User: The target is carbonic anhydrase from Pseudonocardia: MSLHDVLSRRPNPAGVVRNLSASPMERLAVVTCMDARIDVFGMLGLRIGDAHVIRNAGGTVTSDVIRSLAISQRKLGTRDVIVVTHTTCGMLSFTDDEFIAELADSTGQPPTWRPGTFTDPAQHVRHGMVQVRTSPFLRDDGEVRGFVFDLQTGAVDEVQELDEVAPATEATNGAAPG

The starting minibinder is: VARADLDEEDKFFIFAQLIANHELRPIFTRRRRAYIRRLYRRLMDYFRRSGDRDEYRLARREYREV

The predicted pose of the binder on its target:
């Protein structure tokens, strides 16, 4: 199938979206993986217009994610952030050094950025949550929650924050959205 | 039920992030400083128990400057 064939079958979505605000109705931004198997709206029970959705390789909180979140919060009224990655992510299958070497080998120059590979999805999300919560350019009064989506089962498991001592009463911070 | 223990990658990632943001501390809000102090306290407690004395001293020094 060619790109032409893909573009030729595109529906006209205008009737669905013309009455929606540019400001997300749930005041929410989602950072997640670009993996083609993930239906972000289905995964989180969201509808078109509910949230900003920012996707990249691994659902990694990069400087560009921080830039996007800052605009989302300051210009479009979002407050809360969800960071989500998933099981069997392609970023689990190689290392930063392996990929950097591959790029340098084929182009004659290493990139100036790190790919952001990881070995533990929950840990990756937890680190992203720290990056969001420590950025001075983002709100300090919103919730920052993290999840791992299991591609095999459909389960969405909340990741615990690192700043909490964990008695049972702190389970409210670990509760799934919804 | 919490998973209270950090692993080695958590410790070094979080500590590196906090140190990298050190130059931005003048613009931190009170609420963000409180969050960062809680992370440093967890790191210091972990380093003290694990016997990582160099990391403990560095974390304590950074904590005092938040």
């Amino acid at each position: 199938m060619s790109l032409h064939d893909v573009l030729s079958r595109r529906p006209n979505p205008a009737g669905v979206v013309r009455n929606l605000s540019a400001s997300p109705m749930e005041r929410l931004a989602v950072v997640t993986c670009m993996d083609a198997r993930i239906d972000v709206f289905g995964m989180l029970g969201l509808r078109i217009g509910d949230a900003h959705v920012i996707r990249n390789a691994g659902g990694t909180v990069t400087s560009d994610v921080i830039r996007s979140l800052a605009i989302s919060q300051r210009k479009l009224g979002t407050r809360d952030v969800i960071v989500v990655t998933h099981t069997t992510c392609g970023m689990l299958s190689f290392t930063d050094d392996e990929f950097i070497a591959e790029l340098a080998d084929s182009t004659g120059q290493p990139p100036t950025w790190r790919p952001g590979t990881f070995t533990d999805p929950a840990q990756h999300v937890r680190h992203g949550m720290v990056q969001v919560r420590t950025s001075p350019f983002l709100r300090d009064d919103g919730e920052v929650r993290g999840f791992v989506f299991d591609l095999q089962t459909g389960a969405v498991d909340e990741v615990q924050e690192l700043d909490e001592v964990a008695p049972a009463t702190e389970a409210t911070n670990g509760a799934a959205p919804g | 039920v919490a998973r209270a223990d950090l692993d080695e990658e958590d410790k070094f990632f979080i500590f590196a992030q906090l140190i990298a943001n050190h130059e931005l501390r003048p613009i931190f809000t009170r609420r963000r400083r409180a969050y960062i102090r809680r992370l440093y306290r967890r790191l210091m407690d972990y380093f003290r128990r694990s016997g990582d004395r160099d990391e403990y001293r560095l974390a304590r020094r950074e904590y005092r400057e938040v």

Advisor: All structures and binding changes here are computed predictions, not experimental observations.

User: True or false: p.Ile27Val in the binder strengthens binding.

Advisor: False; predicted binding is essentially unchanged. Ile27, in the binder's first helix, rests against target Pro136. The shorter valine loses steady contact, and binder Arg32 also slips off that proline, apparently at little cost. The starting design remains the incumbent, the best so far.

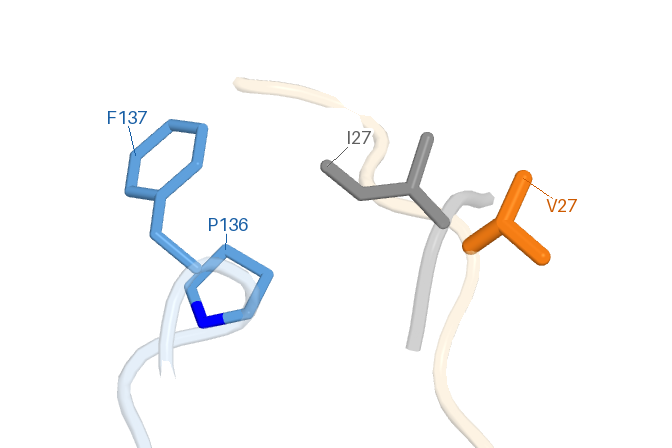
The p.Ile27Val site beside target Pro136 and Phe137, with the old side chain gray, the new one orange and target residues blue. Here and below, any dashes link polar atoms that lie close in one sampled model; some don't hold up in repeat predictions, and the text doesn't count them.

User: I need a binder at least as good as the incumbent. Does p.Arg3Tyr clear that bar?

Advisor: Yes, it is predicted to match it. Arg3, in the binder's opening loop, only grazes target Gln160, while tyrosine lies against target Glu161, Leu162 and Asp163. The binder shifts, and gains and losses elsewhere may cancel. A tie leaves the incumbent in place.

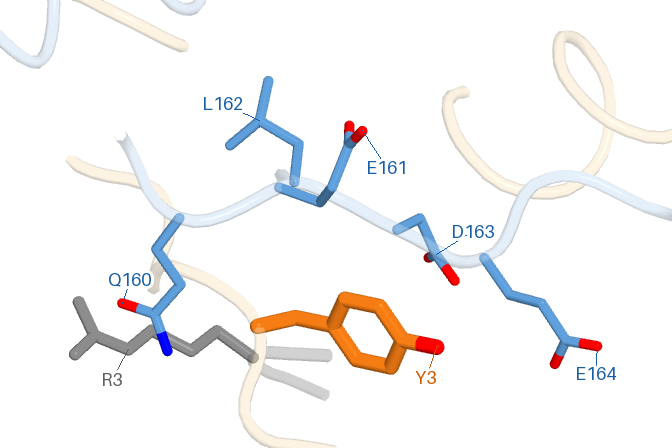
The p.Arg3Tyr site with target Gln160 through Glu164.

User: Tag the p.Arg42Leu design as better, worse or tie.

Advisor: A predicted tie, so it is not kept. In the binder's second helix, leucine preserves arginine's packing against target Leu162 and Asp163 but cannot hydrogen-bond to the backbone of Leu162 and Glu164. Those bonds seem dispensable.

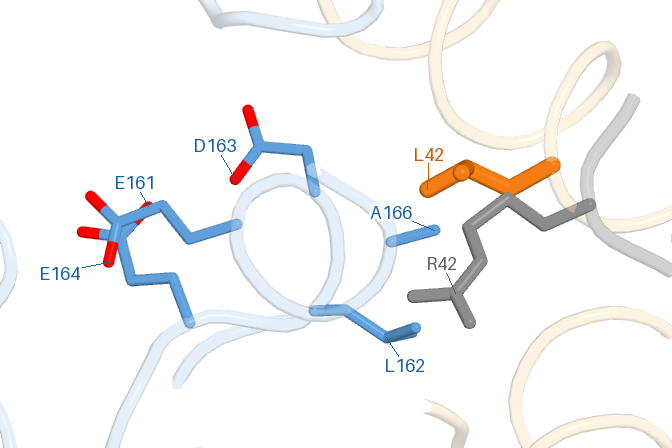
The p.Arg42Leu site with target Leu162, Asp163 and Glu164.

User: Which way does p.Tyr35Glu shift affinity?

Advisor: Downward; predicted affinity drops. Tyr35, in the binder's second helix, lies across target Arg133, Thr134 and Asp163. With glutamate, the binder cannot be placed reliably. Losing the broad ring and bringing a negative charge near target Asp163 are plausible causes.

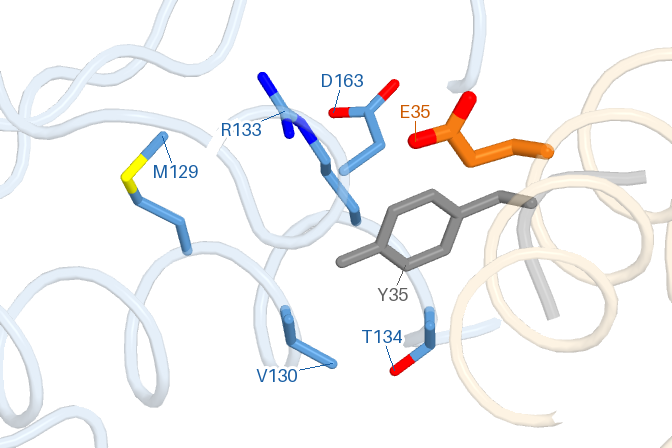
The p.Tyr35Glu site with target Arg133, Thr134 and Asp163.

User: True or false: p.Arg32Tyr strengthens binding.

Advisor: False; modelled binding gets far weaker. From the second helix, binder Arg32 hydrogen-bonds to the backbone of target Arg133, Ser135, Leu138 and Arg139, and lies along Thr134 through Pro136. The tyrosine design has no dependable binding arrangement. Arginine's branched tip can donate to several backbone oxygens at once, which a hydroxyl presumably cannot replace.

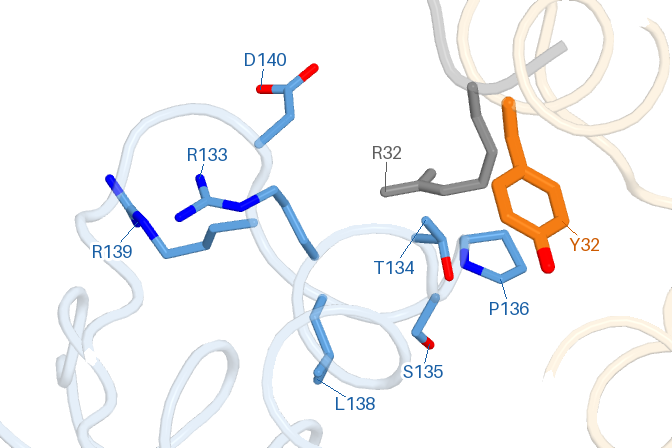
The p.Arg32Tyr site with target Arg133, Ser135, Leu138 and Arg139.

User: Is p.Thr29Leu at least as good as the incumbent?

Advisor: No, it is predicted to fall far short. Thr29, in the loop between the binder's helices, touches and hydrogen-bonds to target Asp140. With leucine, the binder's placement is uncertain. A bulkier side chain without a hydroxyl probably makes a poor neighbor for that carboxylate.

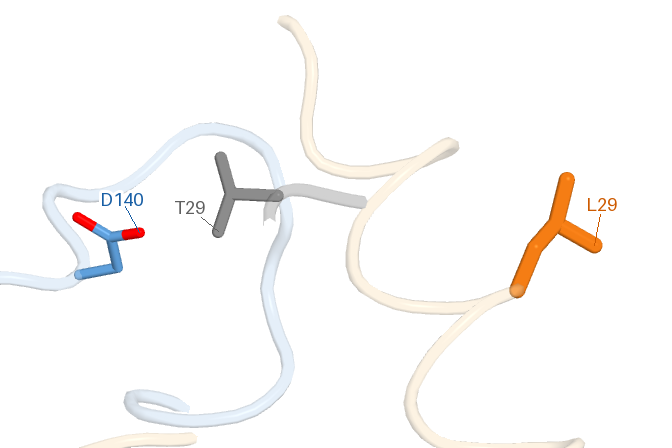
The p.Thr29Leu variant laid onto the earlier pose, beside target Asp140.

User: Better, worse or tie for p.Arg31Lys?

Advisor: A computed tie, and the incumbent stays. Binder Arg31, early in the second helix, rests against target Asp140 and hydrogen-bonds to its backbone. Lysine keeps the packing and positive charge without the bond, suggesting that the bond adds little.

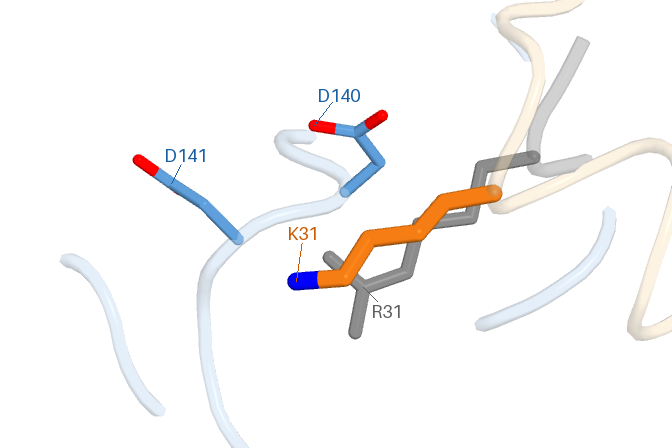
The p.Arg31Lys site with target Asp140 and Asp141.

User: Predict how p.Leu24Val/p.Phe28Met/p.Thr29Asp moves affinity.

Advisor: Downward; affinity is expected to drop. Binder Leu24, in the first helix, and Phe28, in the following loop, both touch target Pro136, while binder Thr29 bonds to target Asp140. The new design yields no trustworthy contacts. Aspartate may repel Asp140, and the other changes may uncover the proline, but their effects cannot be separated.

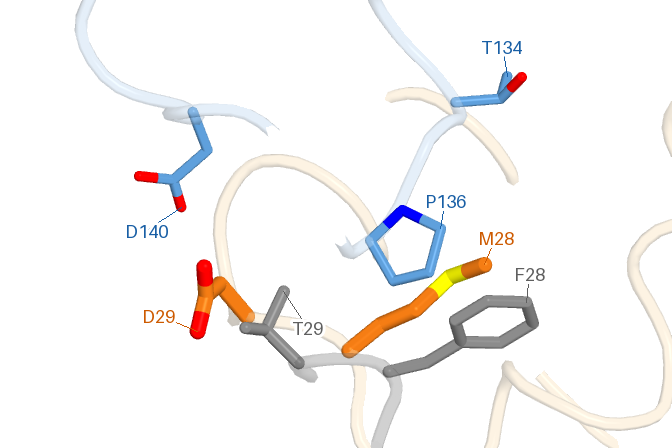
The p.Phe28Met/p.Thr29Asp sites with target Thr134, Pro136 and Asp140.

User: True or false: p.Phe13Leu/p.Gln17Tyr/p.Phe28Tyr strengthens binding.

Advisor: False; predicted binding is about the same, so none is kept. In the binder's first helix, Leu13 retains phenylalanine's contact with target His127 but loses Gln131. Binder Tyr17 still meets target Gln131, adding Val130 and a hydrogen bond to Thr134. Binder Tyr28 stays on target Pro136. The binder shifts, and its Asp7 and Asp10 lose hydrogen bonds to target Gln123, perhaps offsetting the gains.

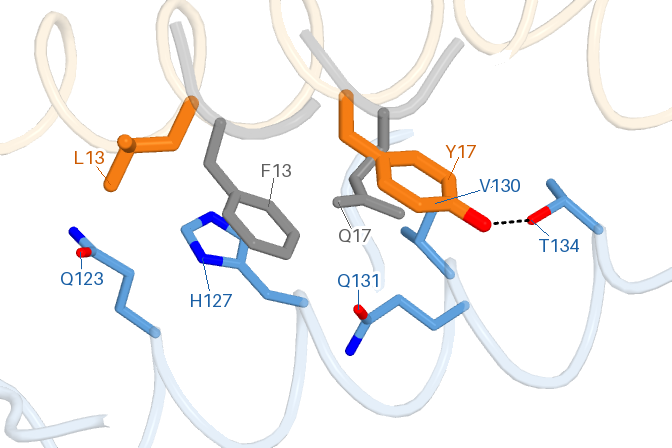
The p.Phe13Leu/p.Gln17Tyr sites with target His127, Val130, Gln131 and Thr134.

User: Does p.Ile27Met/p.Arg31Lys/p.Arg38Lys at least equal the incumbent?

Advisor: Yes, it matches it in the prediction, without replacing it. In a shifted pose, binder Met27 reaches target Phe137 as well as Pro136, and binder Lys31 keeps arginine's contacts with target Asp140. In the second helix, binder Arg38 forms a salt bridge with target Asp163 but sits near the target's positive Arg133. Lysine engages neither, so an attraction and a repulsion may disappear together.

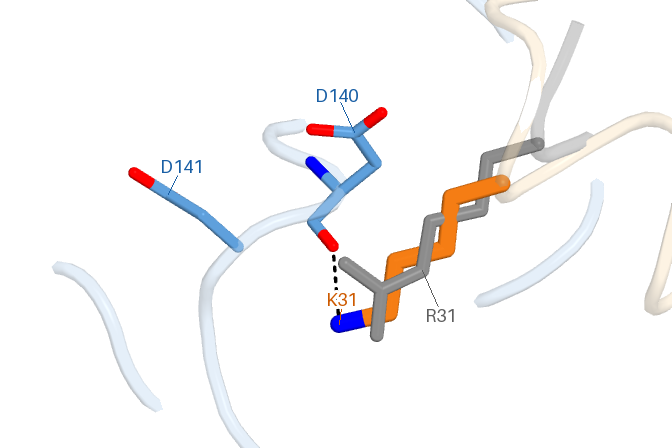
The p.Arg31Lys site in this design, with target Asp140 and Asp141.

User: Tag p.Leu24Tyr: better, worse or tie.

Advisor: Better, by a large predicted margin, and it becomes the incumbent. Binder Leu24 touches only target Pro136, whereas tyrosine covers Phe137 too. Aromatic rings pack well against both proline and phenylalanine, which likely explains the gain.

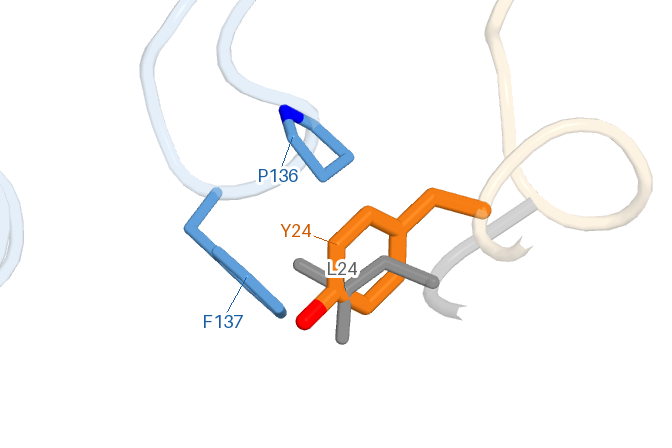
The p.Leu24Tyr site with target Pro136 and Phe137.

User: In which direction does adding p.Ala4Leu move affinity?

Advisor: Upward; predicted affinity rises, and the substitution is kept. In the binder's opening loop, Ala4 merely brushes target Arg126 and Gln160 through Leu162. Leucine settles against Arg126 and Gln160, probably because it can reach the carbon-rich stems of these polar side chains.

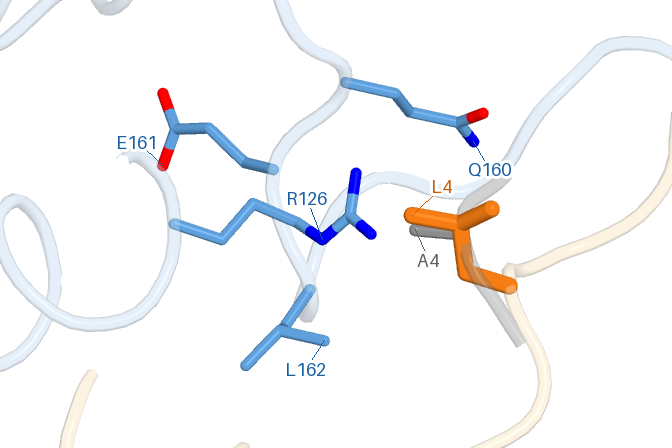
The p.Ala4Leu site with target Arg126 and Gln160 through Leu162.

User: True or false: p.Ala2Arg/p.Gln17Val/p.Arg38Met strengthens binding.

Advisor: True, modelled binding improves, and all three carry forward. Where binder Ala2 only skims target Gln160, Arg2 uses its backbone to hydrogen-bond to Gln160 and to the backbone of target Ala166. Binder Val17 stays on target Gln131 and trades the incumbent's hydrogen bond to Thr134 for packing. Binder Met38 gives up the salt bridge, lies against target Leu162 and Asp163, and removes a positive charge near Arg133. Any of these could contribute.

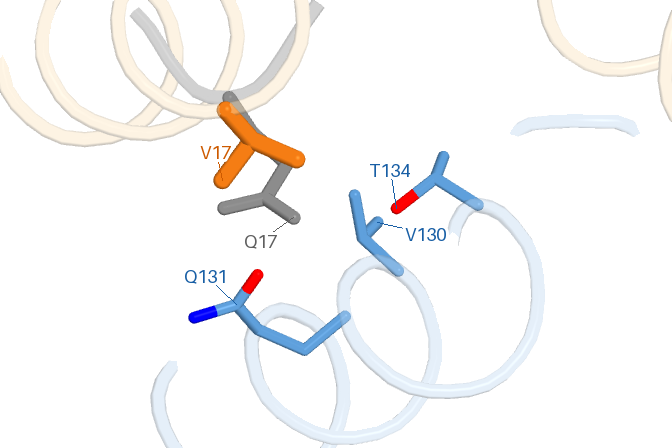
The p.Gln17Val site with target Val130, Gln131 and Thr134.

User: Does p.Tyr35Arg meet the bar this incumbent sets?

Advisor: No, it falls far short in the prediction. Arginine gains a salt bridge with target Asp163, but loses tyrosine's contact with Thr134 and brings positive charge beside Arg133. Binder Arg32 also loses its bond to the Arg133 backbone. Repulsion and disturbed neighbors appear to outweigh the new pairing.

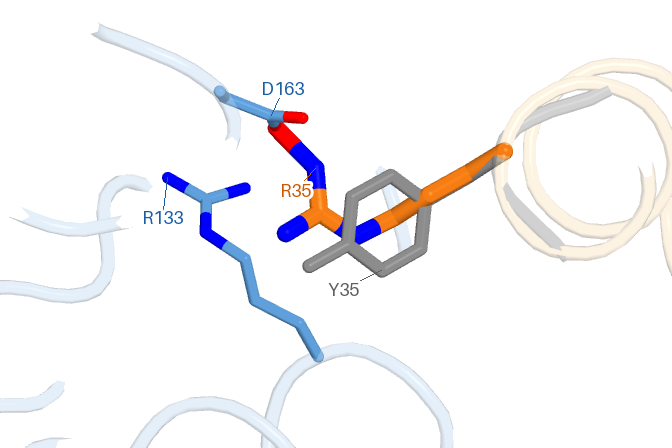
The p.Tyr35Arg site with target Arg133 and Asp163, the old binder laid onto the new pose.

User: Is p.Arg32Ser better, worse or a tie?

Advisor: Worse, with a large predicted loss. Serine keeps only the hydrogen bond to the backbone of target Arg133, losing arginine's other bonds and packing, and the binder shifts. Together with the tyrosine result, this suggests the site needs both arginine's reach and its hydrogen-bond donors.

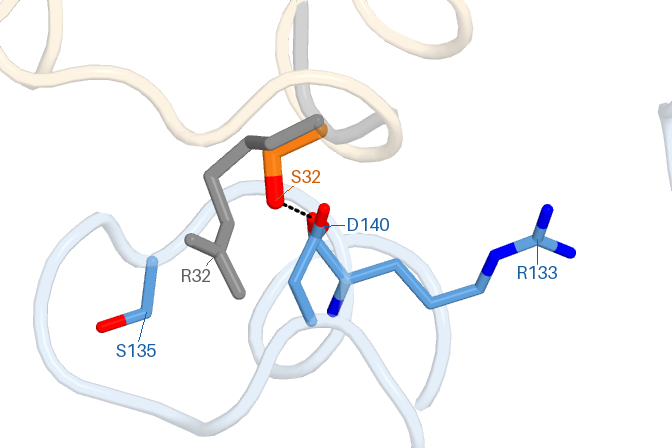
The p.Arg32Ser site with target Arg133, Ser135 and Asp140, the old binder laid onto the new pose.

User: Which way does affinity go with p.Val1Ile/p.Phe13Thr/p.Arg31Asn?

Advisor: Downward; computed affinity drops. At the binder's tip, Ile1 touches target Val165 just as valine does. Binder Thr13 keeps target His127 but loses Val130 and Gln131, while binder Asn31 touches target Asp140 without the backbone bond. Since lysine can shed that bond harmlessly, the lost ring at 13 or charge at 31 seems a likelier cause, though neither is isolated.

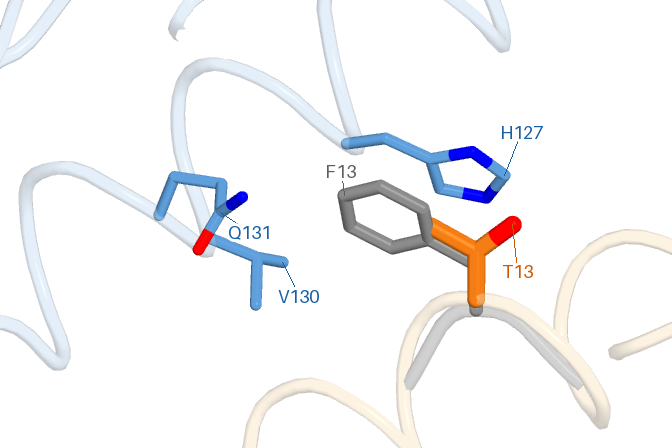
The p.Phe13Thr site with target His127, Val130 and Gln131.

User: True or false: p.Tyr35Ile strengthens binding.

Advisor: False; predicted binding gets much weaker. Isoleucine hardly reaches target Arg133 and loses tyrosine's contacts with Thr134 and Asp163. Acidic, basic and aliphatic replacements all do worse, which points to the value of tyrosine's long, flat shape.

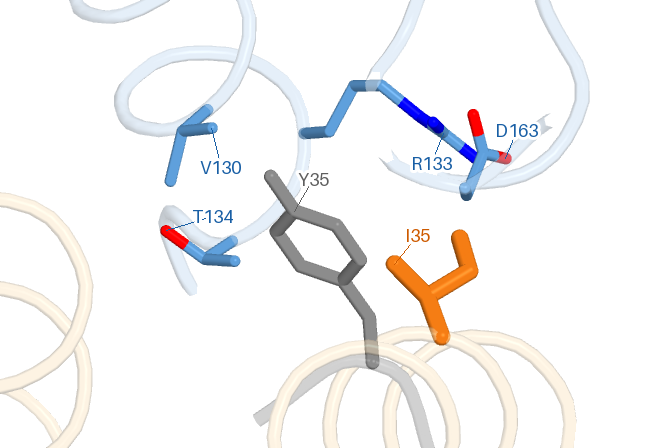
The p.Tyr35Ile site with target Val130, Arg133, Thr134 and Asp163.

User: Which design is best overall?

Advisor: The one carrying p.Ala2Arg/p.Ala4Leu/p.Gln17Val/p.Leu24Tyr/p.Arg38Met. It has a confidently modelled interface and is predicted to bind far better than the start.

Its sequence is: VRRLDLDEEDKFFIFAVLIANHEYRPIFTRRRRAYIRMLYRRLMDYFRRSGDRDEYRLARREYREV

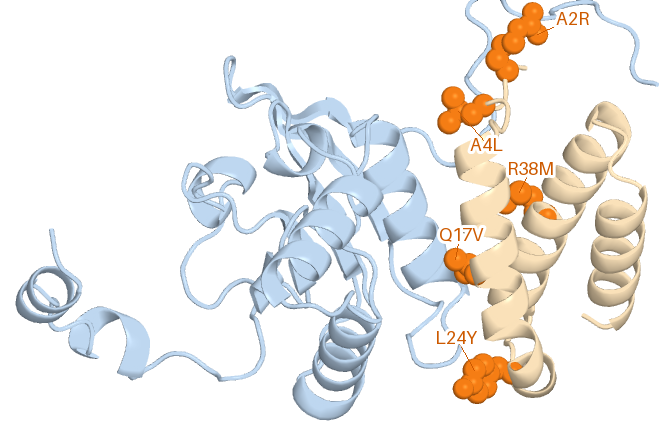
The final complex, with the target pale blue, the binder pale orange and side chains that differ from the start as orange spheres.

User: What does this target want from a binder?

Advisor: The predictions favor a binder built around Arg32, bonding to the target backbone between Arg133 and Arg139; Tyr35, spanning target Arg133, Thr134 and Asp163; and Thr29, offering a small hydrogen-bonding side chain to target Asp140.

They also favor extending the packing, with tyrosine at binder position 24 over target Pro136 and Phe137, and leucine at position 4 against target Arg126 and Gln160. Binder Arg2, Val17 and Met38 are supported only as a group, and the case for keeping Phe13 is tentative. Binder positions 3, 27, 31 and 42 each tolerate the single substitution tried.

The predictions argue against replacing the binder's Arg32 with a short or aromatic residue, putting a bulky nonpolar or possibly an acidic residue at 29, and giving up the ring at 35, even for a new salt bridge.